The starting design is an 85-residue minibinder that lies against its target, a tail fiber protein, using its first helix, several strands and the adjoining loops.

Target sequence: MSTQTLRVALPSEIIYVSGTVNGKAYTWTLVDGSWQAIVDRAADDTYAVALTAVNALGTSTNYTLTLYYGMLNLITDRTQADVDRVRQLAQKGFGNMTADEKAEWLNGLKGAYNASDLNRVGAAVAYVAGRLTGYGYVVSVSLRQDWQVTDIPTQESMTAYLADVAALRAALTVAAGTPEVPEDMEQLTWQEANNIEQILLDVDTLVTNMAAAWFYSGDLYAGEV

Starting design: MRKVIELPVTDKEIDLSTQEGIKEAYKEVLREFFRREGLKPKEVAYLQIGYNQLYVEAIFEDGSEKRYFVTISQSKRSVTVEELE

In silico complex, binder last:
């Protein structure tokens, strides 16, 4: 049975959390500053979370939120070794690869920029844009999630791709450590590929933290950060 | 042979703003590259490995093969061919 660890940031005064995920009760524990539960993995990676959080004075606050763990499957840890792997396999030649190596190549090498990478980012863009819109932010994204391995992106389509990431990055005040959007997709480095996905992770984290802070006050309004 | 050769897309009717045009550009440049190198592949296969880069495998009548990274620059209207060792 596969599981997913969910993480929720709640106010620091919270000492106890109980609640459900997709209608089932789970145990929540505080680990390294976030409340976590290990839950059954949902087929659509979407988790409807309903929590009761209690502070030391016994005051209860209810939180309702939806987590999409596709965002938490973003790839931000590519290395030069991943890029070198692509060249090693290419130099071996496809016909000389083992069955496992062929499968690795065809499923998408981590050191390459695959249709699956474009689709993962597109899905994350859609999700984050939806969350921002739900909190009253005005964001405009072009949203493509249906790249095929046989598609060859045009310069215009990649400009639109990066513009979506930039629009999300600009929607909130990100931390100084949040990467800049790459200038273009030509000769994209493994660091820049990580940066694209890190931007989306950072924005989603800010939305989550903002929502948690607003629940404590009893109001939930975007745009007052 | 670690050859890196940049070749222009000479057919000005090829529209690099479209996916179909980019595919045509790759084919045009590879055809010219093989001609200049005196190569006549029996079969050419490719896989995309980046936004503007292909892995290309050419298979010859004698069963030998050659492998390339092929990169397009839309702004330069050119394609760079790197032979892999």
């Amino acid at each position: 049975m596969s599981t997913q660890t969910l993480r929720v940031a709640l106010p620091s005064e919270i000492i106890y959390v109980s609640g459900t995920v997709n209608g089932k009760a789970y145990t929540w524990t505080l680990v390294d500053g976030s409340w976590q539960a290990i839950v059954d993995r949902a087929a659509d990676d979407t988790y409807a979370v309903a929590l009761t959080a209690v502070n030391a004075l016994g005051t209860s606050t209810n939180y309702t939120l939806t987590l999409y763990y596709g965002m938490l499957n973003l790839i931000t840890d590519r290395t030069q070794a991943d890029v070198d792997r692509v060249r090693q396999l290419a130099q071996k030649g496809f016909g000389n690869m083992t069955a496992d190596e062929k499968a690795e190549w065809l499923n998408g090498l981590k050191g390459a920029y695959n249709a699956s990478d474009l689709n993962r980012v597109g899905a994350a863009v859609a999700y984050v844009a939806g969350r921002l819109t739900g909190y009253g932010y005005v964001v405009s994204v072009s949203l493509r999630q249906d790249w095929q391995v046989t598609d060859i992106p045009t310069q215009e389509s990649m400009t639109a791709y990066l513009a979506d990431v930039a629009a999300l990055r600009a929607a909130l005040t990100v931390a100084a450590g949040t990467p800049e959007v790459p200038e273009d997709m030509e000769q994209l480095t493994w660091q820049e590929a990580n940066n694209i996905e890190q931007i989306l992770l950072d924005v989603d984290t800010l939305v989550t933290n903002m929502a948690a802070a607003w629940f404590y006050s009893g109001d939930l309004y975007a745009g007052e950060v | 042979m670690r050859k890196v050769i940049e070749l222009p897309v000479t057919d000005k009717e090829i529209d690099l703003s479209t996916q179909e045009g980019i595919k045509e550009a790759y084919k045009e440049v590879l055809r010219e590259f093989f001609r200049r190198e005196g190569l006549k592949p029996k079969e050419v296969a490719y896989l995309q490995i980046g936004y503007n880069q292909l892995y290309v495998e050419a298979i010859f009548e004698d069963g030998s093969e050659k492998r390339y990274f092929v990169t397009i620059s839309q702004s330069k209207r050119s394609v760079t061919v790197e032979e892999l060792e």

All structures and outcomes here are predictions, with no binding measurements behind them.

On the binder's helix, Gln19, Ile22, Lys23 and Tyr26 gather around Ile152, in a target loop. The binder's Leu47, Ile49 and Tyr55 meet target Trp105, while its Tyr55, Arg67, Phe69, Glu82 and Leu84 line the target helix bearing Arg87 and Ala90. Binder Tyr51 reaches from a loop to target Pro153, Met158, Met185 and Glu186.

The first mutant has phenylalanine in place of Gln74, a binder loop residue resting against target Gln155. The mutation is predicted to be neutral, and the starting design remains the running best. The ring leans on Gln155 just as the glutamine does, so the extra hydrophobic surface seems to find nothing more to do.

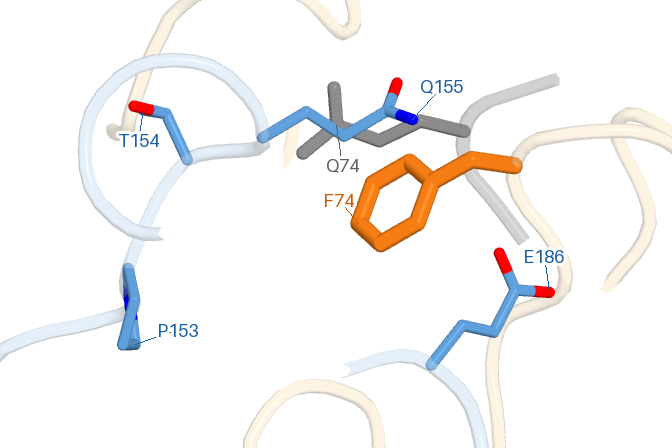
Phenylalanine (orange) in place of binder Gln74 (gray), with target Pro153, Thr154, Gln155 and Glu186 in blue. These views use one predicted model apiece and draw its polar contacts as dashes; the discussion ignores those that don't recur across predictions.

Next come asparagine in place of Glu13, which has no lasting contact with the target, and glutamate in place of Leu47, a strand residue lying against target Trp105. The pair is a predicted gain and becomes the running best. Asn13 stays out of the interface, while Glu47 keeps the packing and adds a hydrogen bond to Trp105, whose indole NH is a natural partner for a carboxylate. That bond is the likelier cause, though the mutations are not separated. Elsewhere, binder Gln48 leaves target Ile152, and binder Arg2 comes near the similarly charged target Arg87.

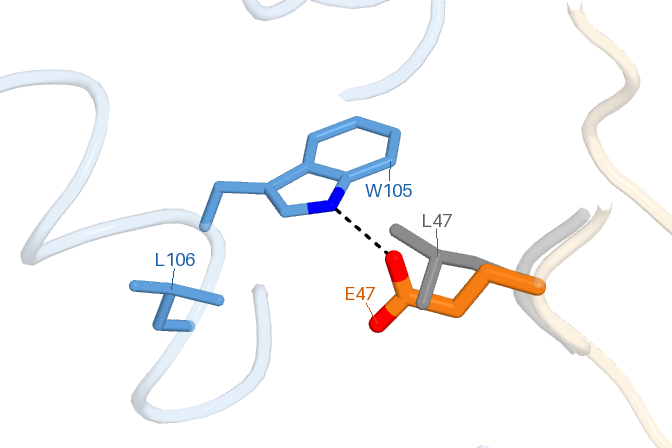
Glutamate in place of binder Leu47, beside target Trp105 and Leu106.

Tryptophan in place of Phe69 enlarges a strand residue that covers target Arg87 and Ala90. This is predicted to be deleterious, so phenylalanine stays. The indole keeps both contacts and also reaches target Val86. The contacts alone do not explain the loss; perhaps the larger ring fits awkwardly against the helix.

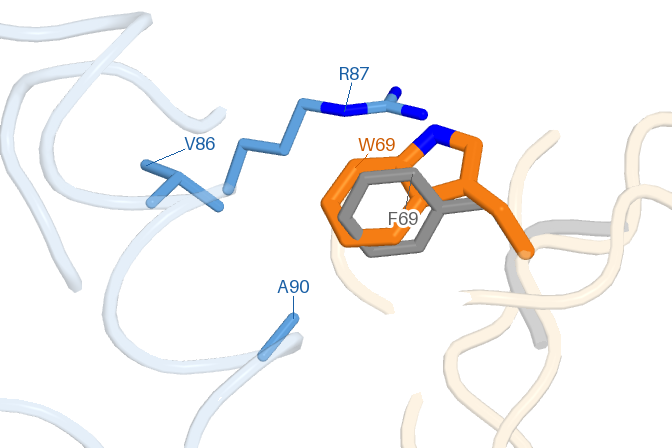
Tryptophan in place of binder Phe69, with target Val86, Arg87 and Ala90.

Another mutant combines tyrosine in place of Gly50, a loop residue grazing target Tyr113, with glutamine in place of Glu57, a strand residue hydrogen-bonded to the backbone of target Phe94. The predicted effect is neutral, and neither is kept. Tyr50 settles against Tyr113, and Gln57 preserves the bond. Binder Gln48 gains a bond to the backbone of target Asp151, and binder Tyr55 takes over Arg67's bond to target Ala90. The added contacts apparently bring no net advantage.

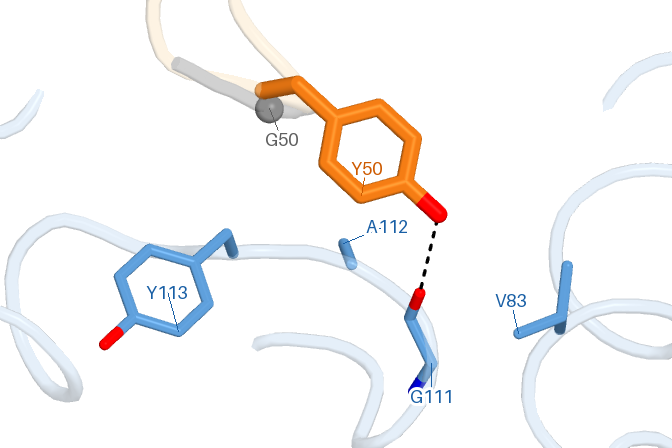
Tyrosine in place of binder Gly50, near target Gly111, Ala112 and Tyr113.

Phenylalanine in place of Tyr51 is then paired with leucine in place of Glu57. The tyrosine sits among target Pro153, Met158, Met185 and Glu186, and the glutamate bonds to target Phe94. The result is a predicted loss, and both are dropped. Phe51 retains the proline and methionines but loses Glu186, which binder Ser75 picks up, and Leu57 has no stable partner. Each mutation removes a polar group from the interface, and either could be responsible.

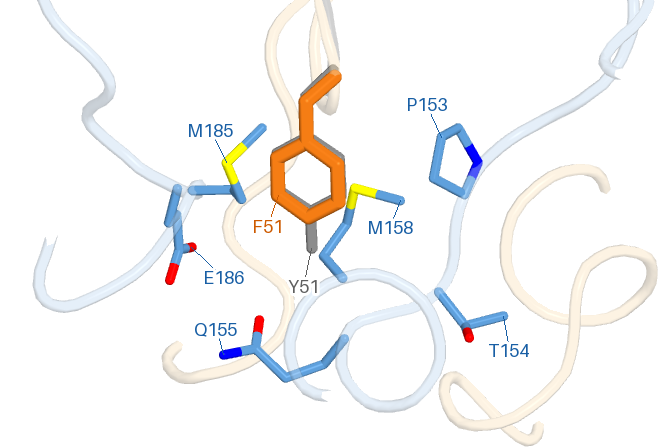
Phenylalanine in place of binder Tyr51, among target Pro153, Met158, Met185 and Glu186.

Alanine in place of Glu47 and tyrosine in place of Ile49 alter two neighbors of target Trp105; Ile49, in a loop, also pairs its backbone with that of target Tyr113. Together they are predicted to be deleterious and are set aside. Ala47 falls short of the target, and Tyr49 keeps the backbone bond but lies against target Val86 and Ala112. Neither now holds Trp105, which plausibly outweighs the new packing.

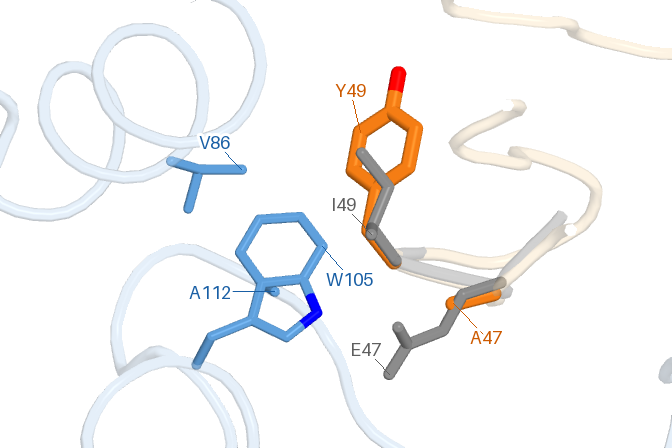
Tyrosine in place of binder Ile49 and alanine in place of Glu47, with target Val86, Trp105 and Ala112.

On the binder's helix, valine goes in place of Gln19, which lies along target Asp151 and Ile152 and hydrogen-bonds to the latter's backbone. A predicted loss follows, and glutamine is retained. Val19 touches only Ile152, and binder Tyr26 slips off that residue. A short, branched hydrocarbon cannot bond to the loop's backbone, so the helix is probably less well anchored.

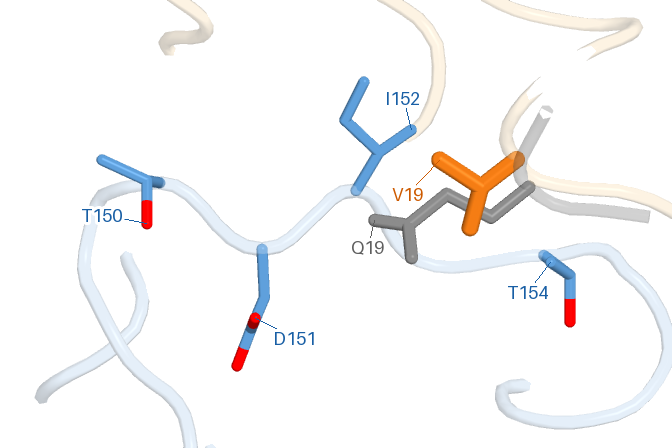
Valine in place of binder Gln19, with target Thr150, Asp151, Ile152 and Thr154.

The following mutant carries aspartate in place of Ile22, a helix residue against target Ile152 and Thr154, and arginine in place of Glu82, a strand residue salt-bridged to target Arg87. The predicted loss is large, and the running best stands. No reliable bound arrangement emerges, so there are no new contacts to read. A charge pressed against isoleucine and an arginine facing another arginine could both be costly.

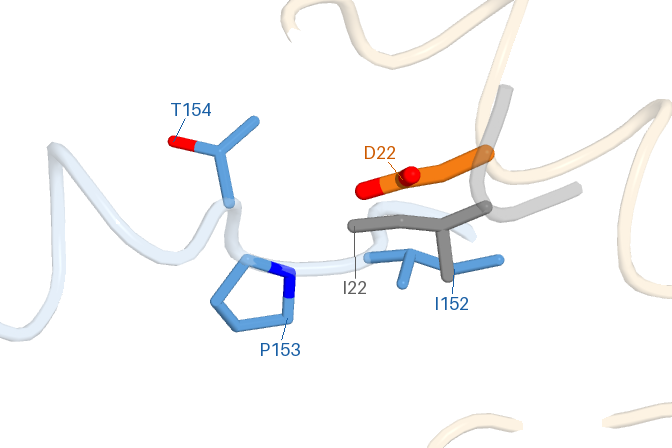
Aspartate in place of binder Ile22, with target Ile152, Pro153 and Thr154.

Arginine in place of Gln53 changes a strand position with no persistent target contact. It is predicted to be beneficial and joins Asn13 and Glu47 in the running best. Arg53 only brushes target Val86 and Ala112, but other contacts shift. Binder Ile49 trades its backbone bond with target Tyr113 for packing against Ala112, and binder Tyr55 and Gln74 bond to the backbones of target Phe94 and Pro153, respectively. The benefit may be indirect, through a small reseating of the binder.

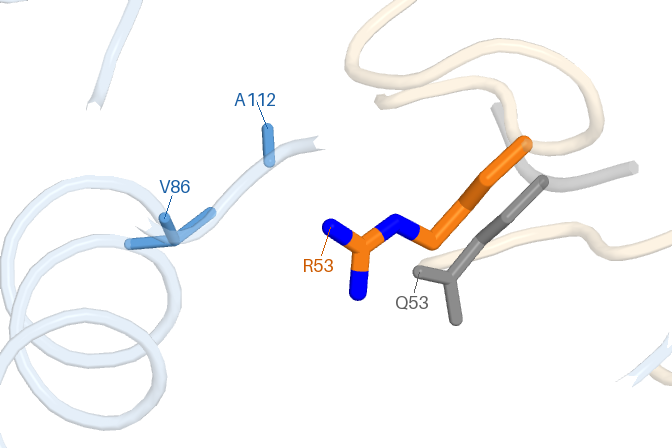
Arginine in place of binder Gln53, near target Val86 and Ala112.

Isoleucine in place of Glu47 now accompanies phenylalanine in place of Tyr55. The glutamate bonds to target Trp105; the tyrosine, on another strand, contacts target Ala90 and Trp105 and bonds to Phe94. This mutant is a predicted loss and goes no further. Both new side chains keep the packing without the hydrogen bonds, and binder Tyr26, Ile49 and Tyr51 lose contacts too. Hydrophobic contact alone seems insufficient here, though the cost cannot be assigned to either position.

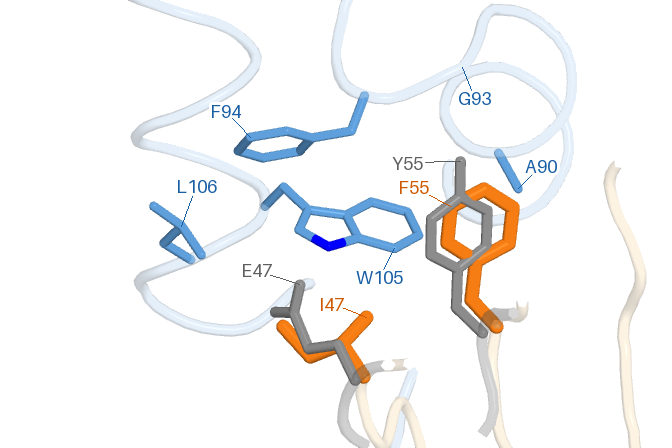
Phenylalanine in place of binder Tyr55 and isoleucine in place of Glu47, with target Ala90, Phe94 and Trp105.

Asparagine in place of Ser73 lengthens a strand residue that, in the running best, hydrogen-bonds to target Glu186. The mutation is predicted to be deleterious, and serine stays. Asn73 merely skims target Glu186 and Gln187, and binder Ser75 loses its own bonds to Glu186. The small hydroxyl probably lets this segment approach the glutamate in a way the amide does not.

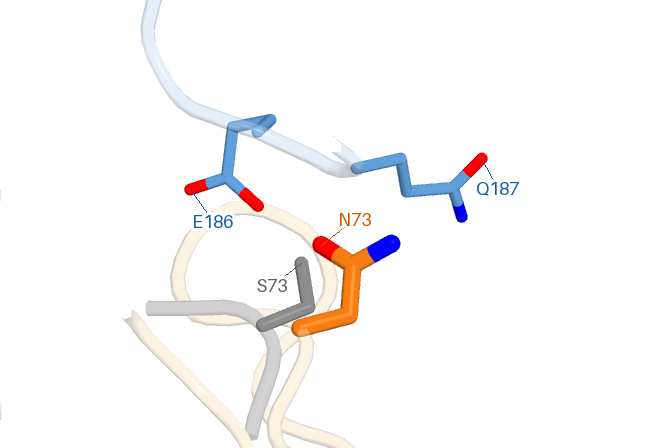
Asparagine in place of binder Ser73, beside target Glu186 and Gln187.

Glycine in place of Glu47 removes the side chain that lies against and bonds to target Trp105. It gives a predicted loss and is not adopted. Gly47 makes no lasting contact, and binder Tyr26, Ile49 and Tyr51 again give up interactions. This single mutation shows that position 47 matters in the model, although glycine's flexibility in a strand may add to the cost of leaving Trp105.

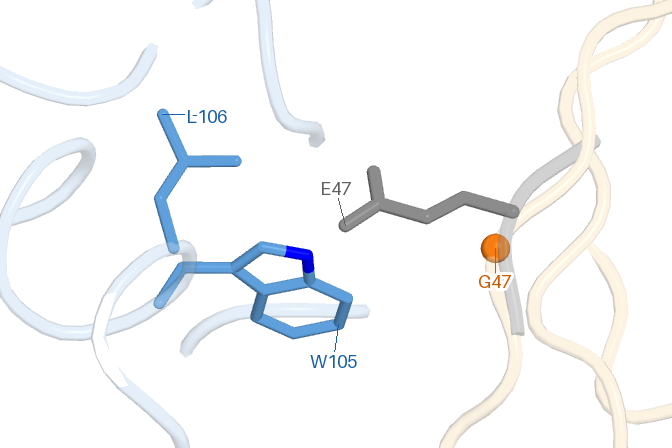
Glycine in place of binder Glu47, with target Trp105 and Leu106.

With leucine in place of Phe69, the ring over target Arg87 and Ala90 becomes a smaller aliphatic group. The mutation is predicted to be neutral, leaving the running best unchanged. Leu69 touches only Ala90. Binder Lys23 and Tyr51 gain bonds to the target backbone, while Ile49 and Glu57 lose contacts. Taken with the tryptophan mutant, this suggests that the site tolerates shrinking better than added bulk.

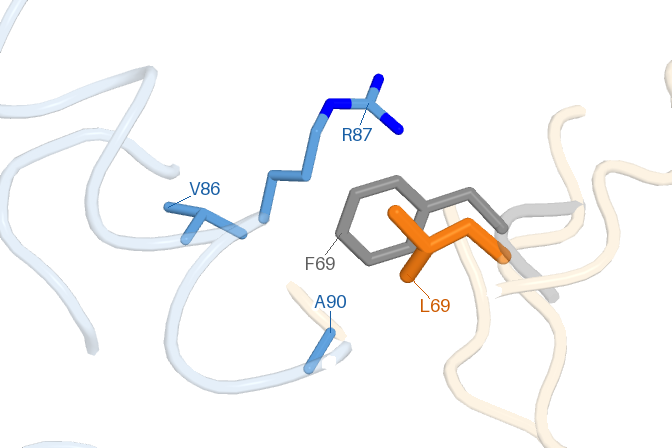
Leucine in place of binder Phe69, with target Val86, Arg87 and Ala90.

Leucine in place of Glu47, the partner of target Trp105, is tried with arginine in place of Asn52, a loop residue bonded to the backbone of target Glu186. The combination is predicted to be deleterious and is discarded. Leu47 meets Trp105 without a hydrogen bond. Arg52 lies against target Ile152 and Pro153 and bonds to the proline's backbone, while binder Gln74 loses contacts with target Pro153, Thr154 and Glu186. Either the missing bond at 47 or competition between Arg52 and Gln74 could account for this.

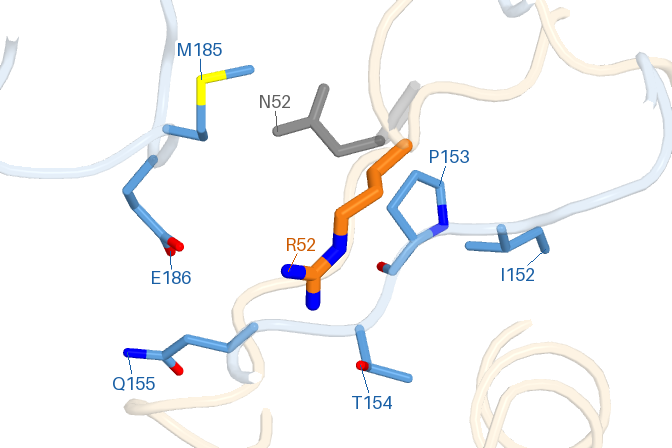
Arginine in place of binder Asn52, with target Ile152, Pro153, Thr154 and Glu186.

Glutamate in place of Lys23 reverses a helix charge beside target Ile152, and glycine in place of Ser75 trims a loop residue that bonds to target Glu186 through both side chain and backbone. The pair is predicted to be beneficial, and both enter the running best. Glu23 still touches Ile152, and Gly75 keeps the backbone bond. Binder Gln19, Gln48 and Tyr51 gain bonds to the backbones of target Thr150, Val149 and Leu188, respectively, and binder Arg2 is no longer near target Arg87. Better overall seating may explain the gain, but neither mutation can be credited alone.

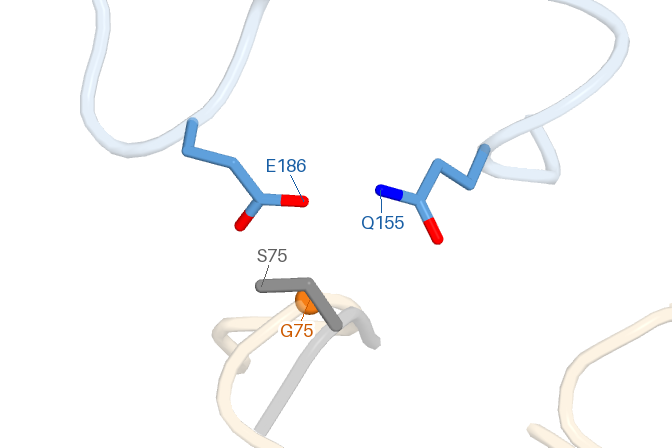
Glycine in place of binder Ser75, with target Gln155 and Glu186.

Glutamate in place of Tyr55 comes with asparagine in place of Leu84. The tyrosine spans target Ala90, Phe94 and Trp105, and the leucine, near the binder's C terminus, rests on target Ala90 and Gln91. The mutant is predicted to be strongly deleterious and is not kept. It cannot be placed on the target with confidence. Both mutations replace hydrophobic cover over Ala90 with polar groups, a likely cause of the loss.

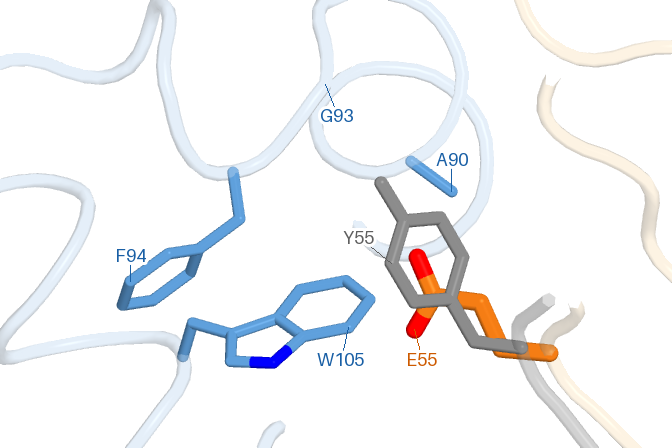
Glutamate in place of binder Tyr55, laid onto the earlier design's pose, with target Ala90, Gly93, Phe94 and Trp105.

The best design overall carries Asn13, Glu23, Glu47, Arg53 and Gly75. It represents a large predicted gain over the start, and its interface is modelled with confidence.

Final design: MRKVIELPVTDKNIDLSTQEGIEEAYKEVLREFFRREGLKPKEVAYEQIGYNRLYVEAIFEDGSEKRYFVTISQGKRSVTVEELE

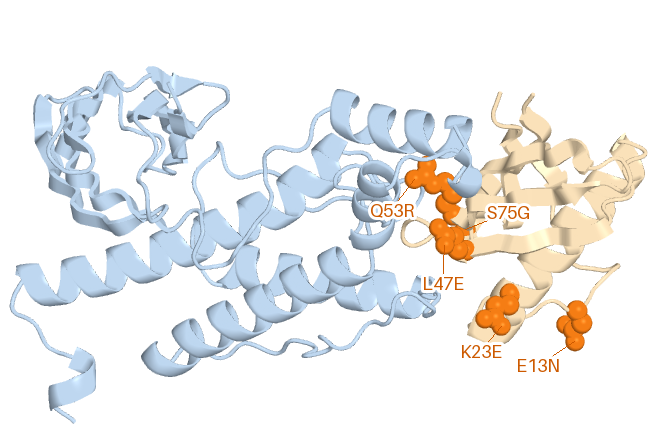
The final complex, with the target pale blue, the binder pale orange and side chains that differ from the start as orange spheres.

For this target, the predictions favor hydrophobic packing accompanied by hydrogen bonds, many of them to the target's backbone. Around target Trp105 and Ala90, that means a binder with glutamate at 47, isoleucine at 49 and tyrosine at 55, supported by phenylalanine or leucine at 69 and leucine at 84. Binder Arg67 bonds to the target helix's backbone, and Glu82 pairs with target Arg87. Around target Ile152, the favored helix offers a hydrogen-bonding glutamine at 19 and the nonpolar surfaces of Ile22 and Tyr26. Toward target Met185 and Glu186, binder Tyr51 both packs and bonds, and position 73 suits a small hydroxyl. Arg53, and Glu23 together with Gly75, are also favored, apparently through their effects on other contacts.

The predictions argue against removing the polar side chains at 19 or 47 and against extra bulk at 69 or 73. The largest predicted losses come from paired mutations that put an acid at a hydrophobic contact, 22 or 55, alongside a reversed charge at 82 or a polar residue at 84.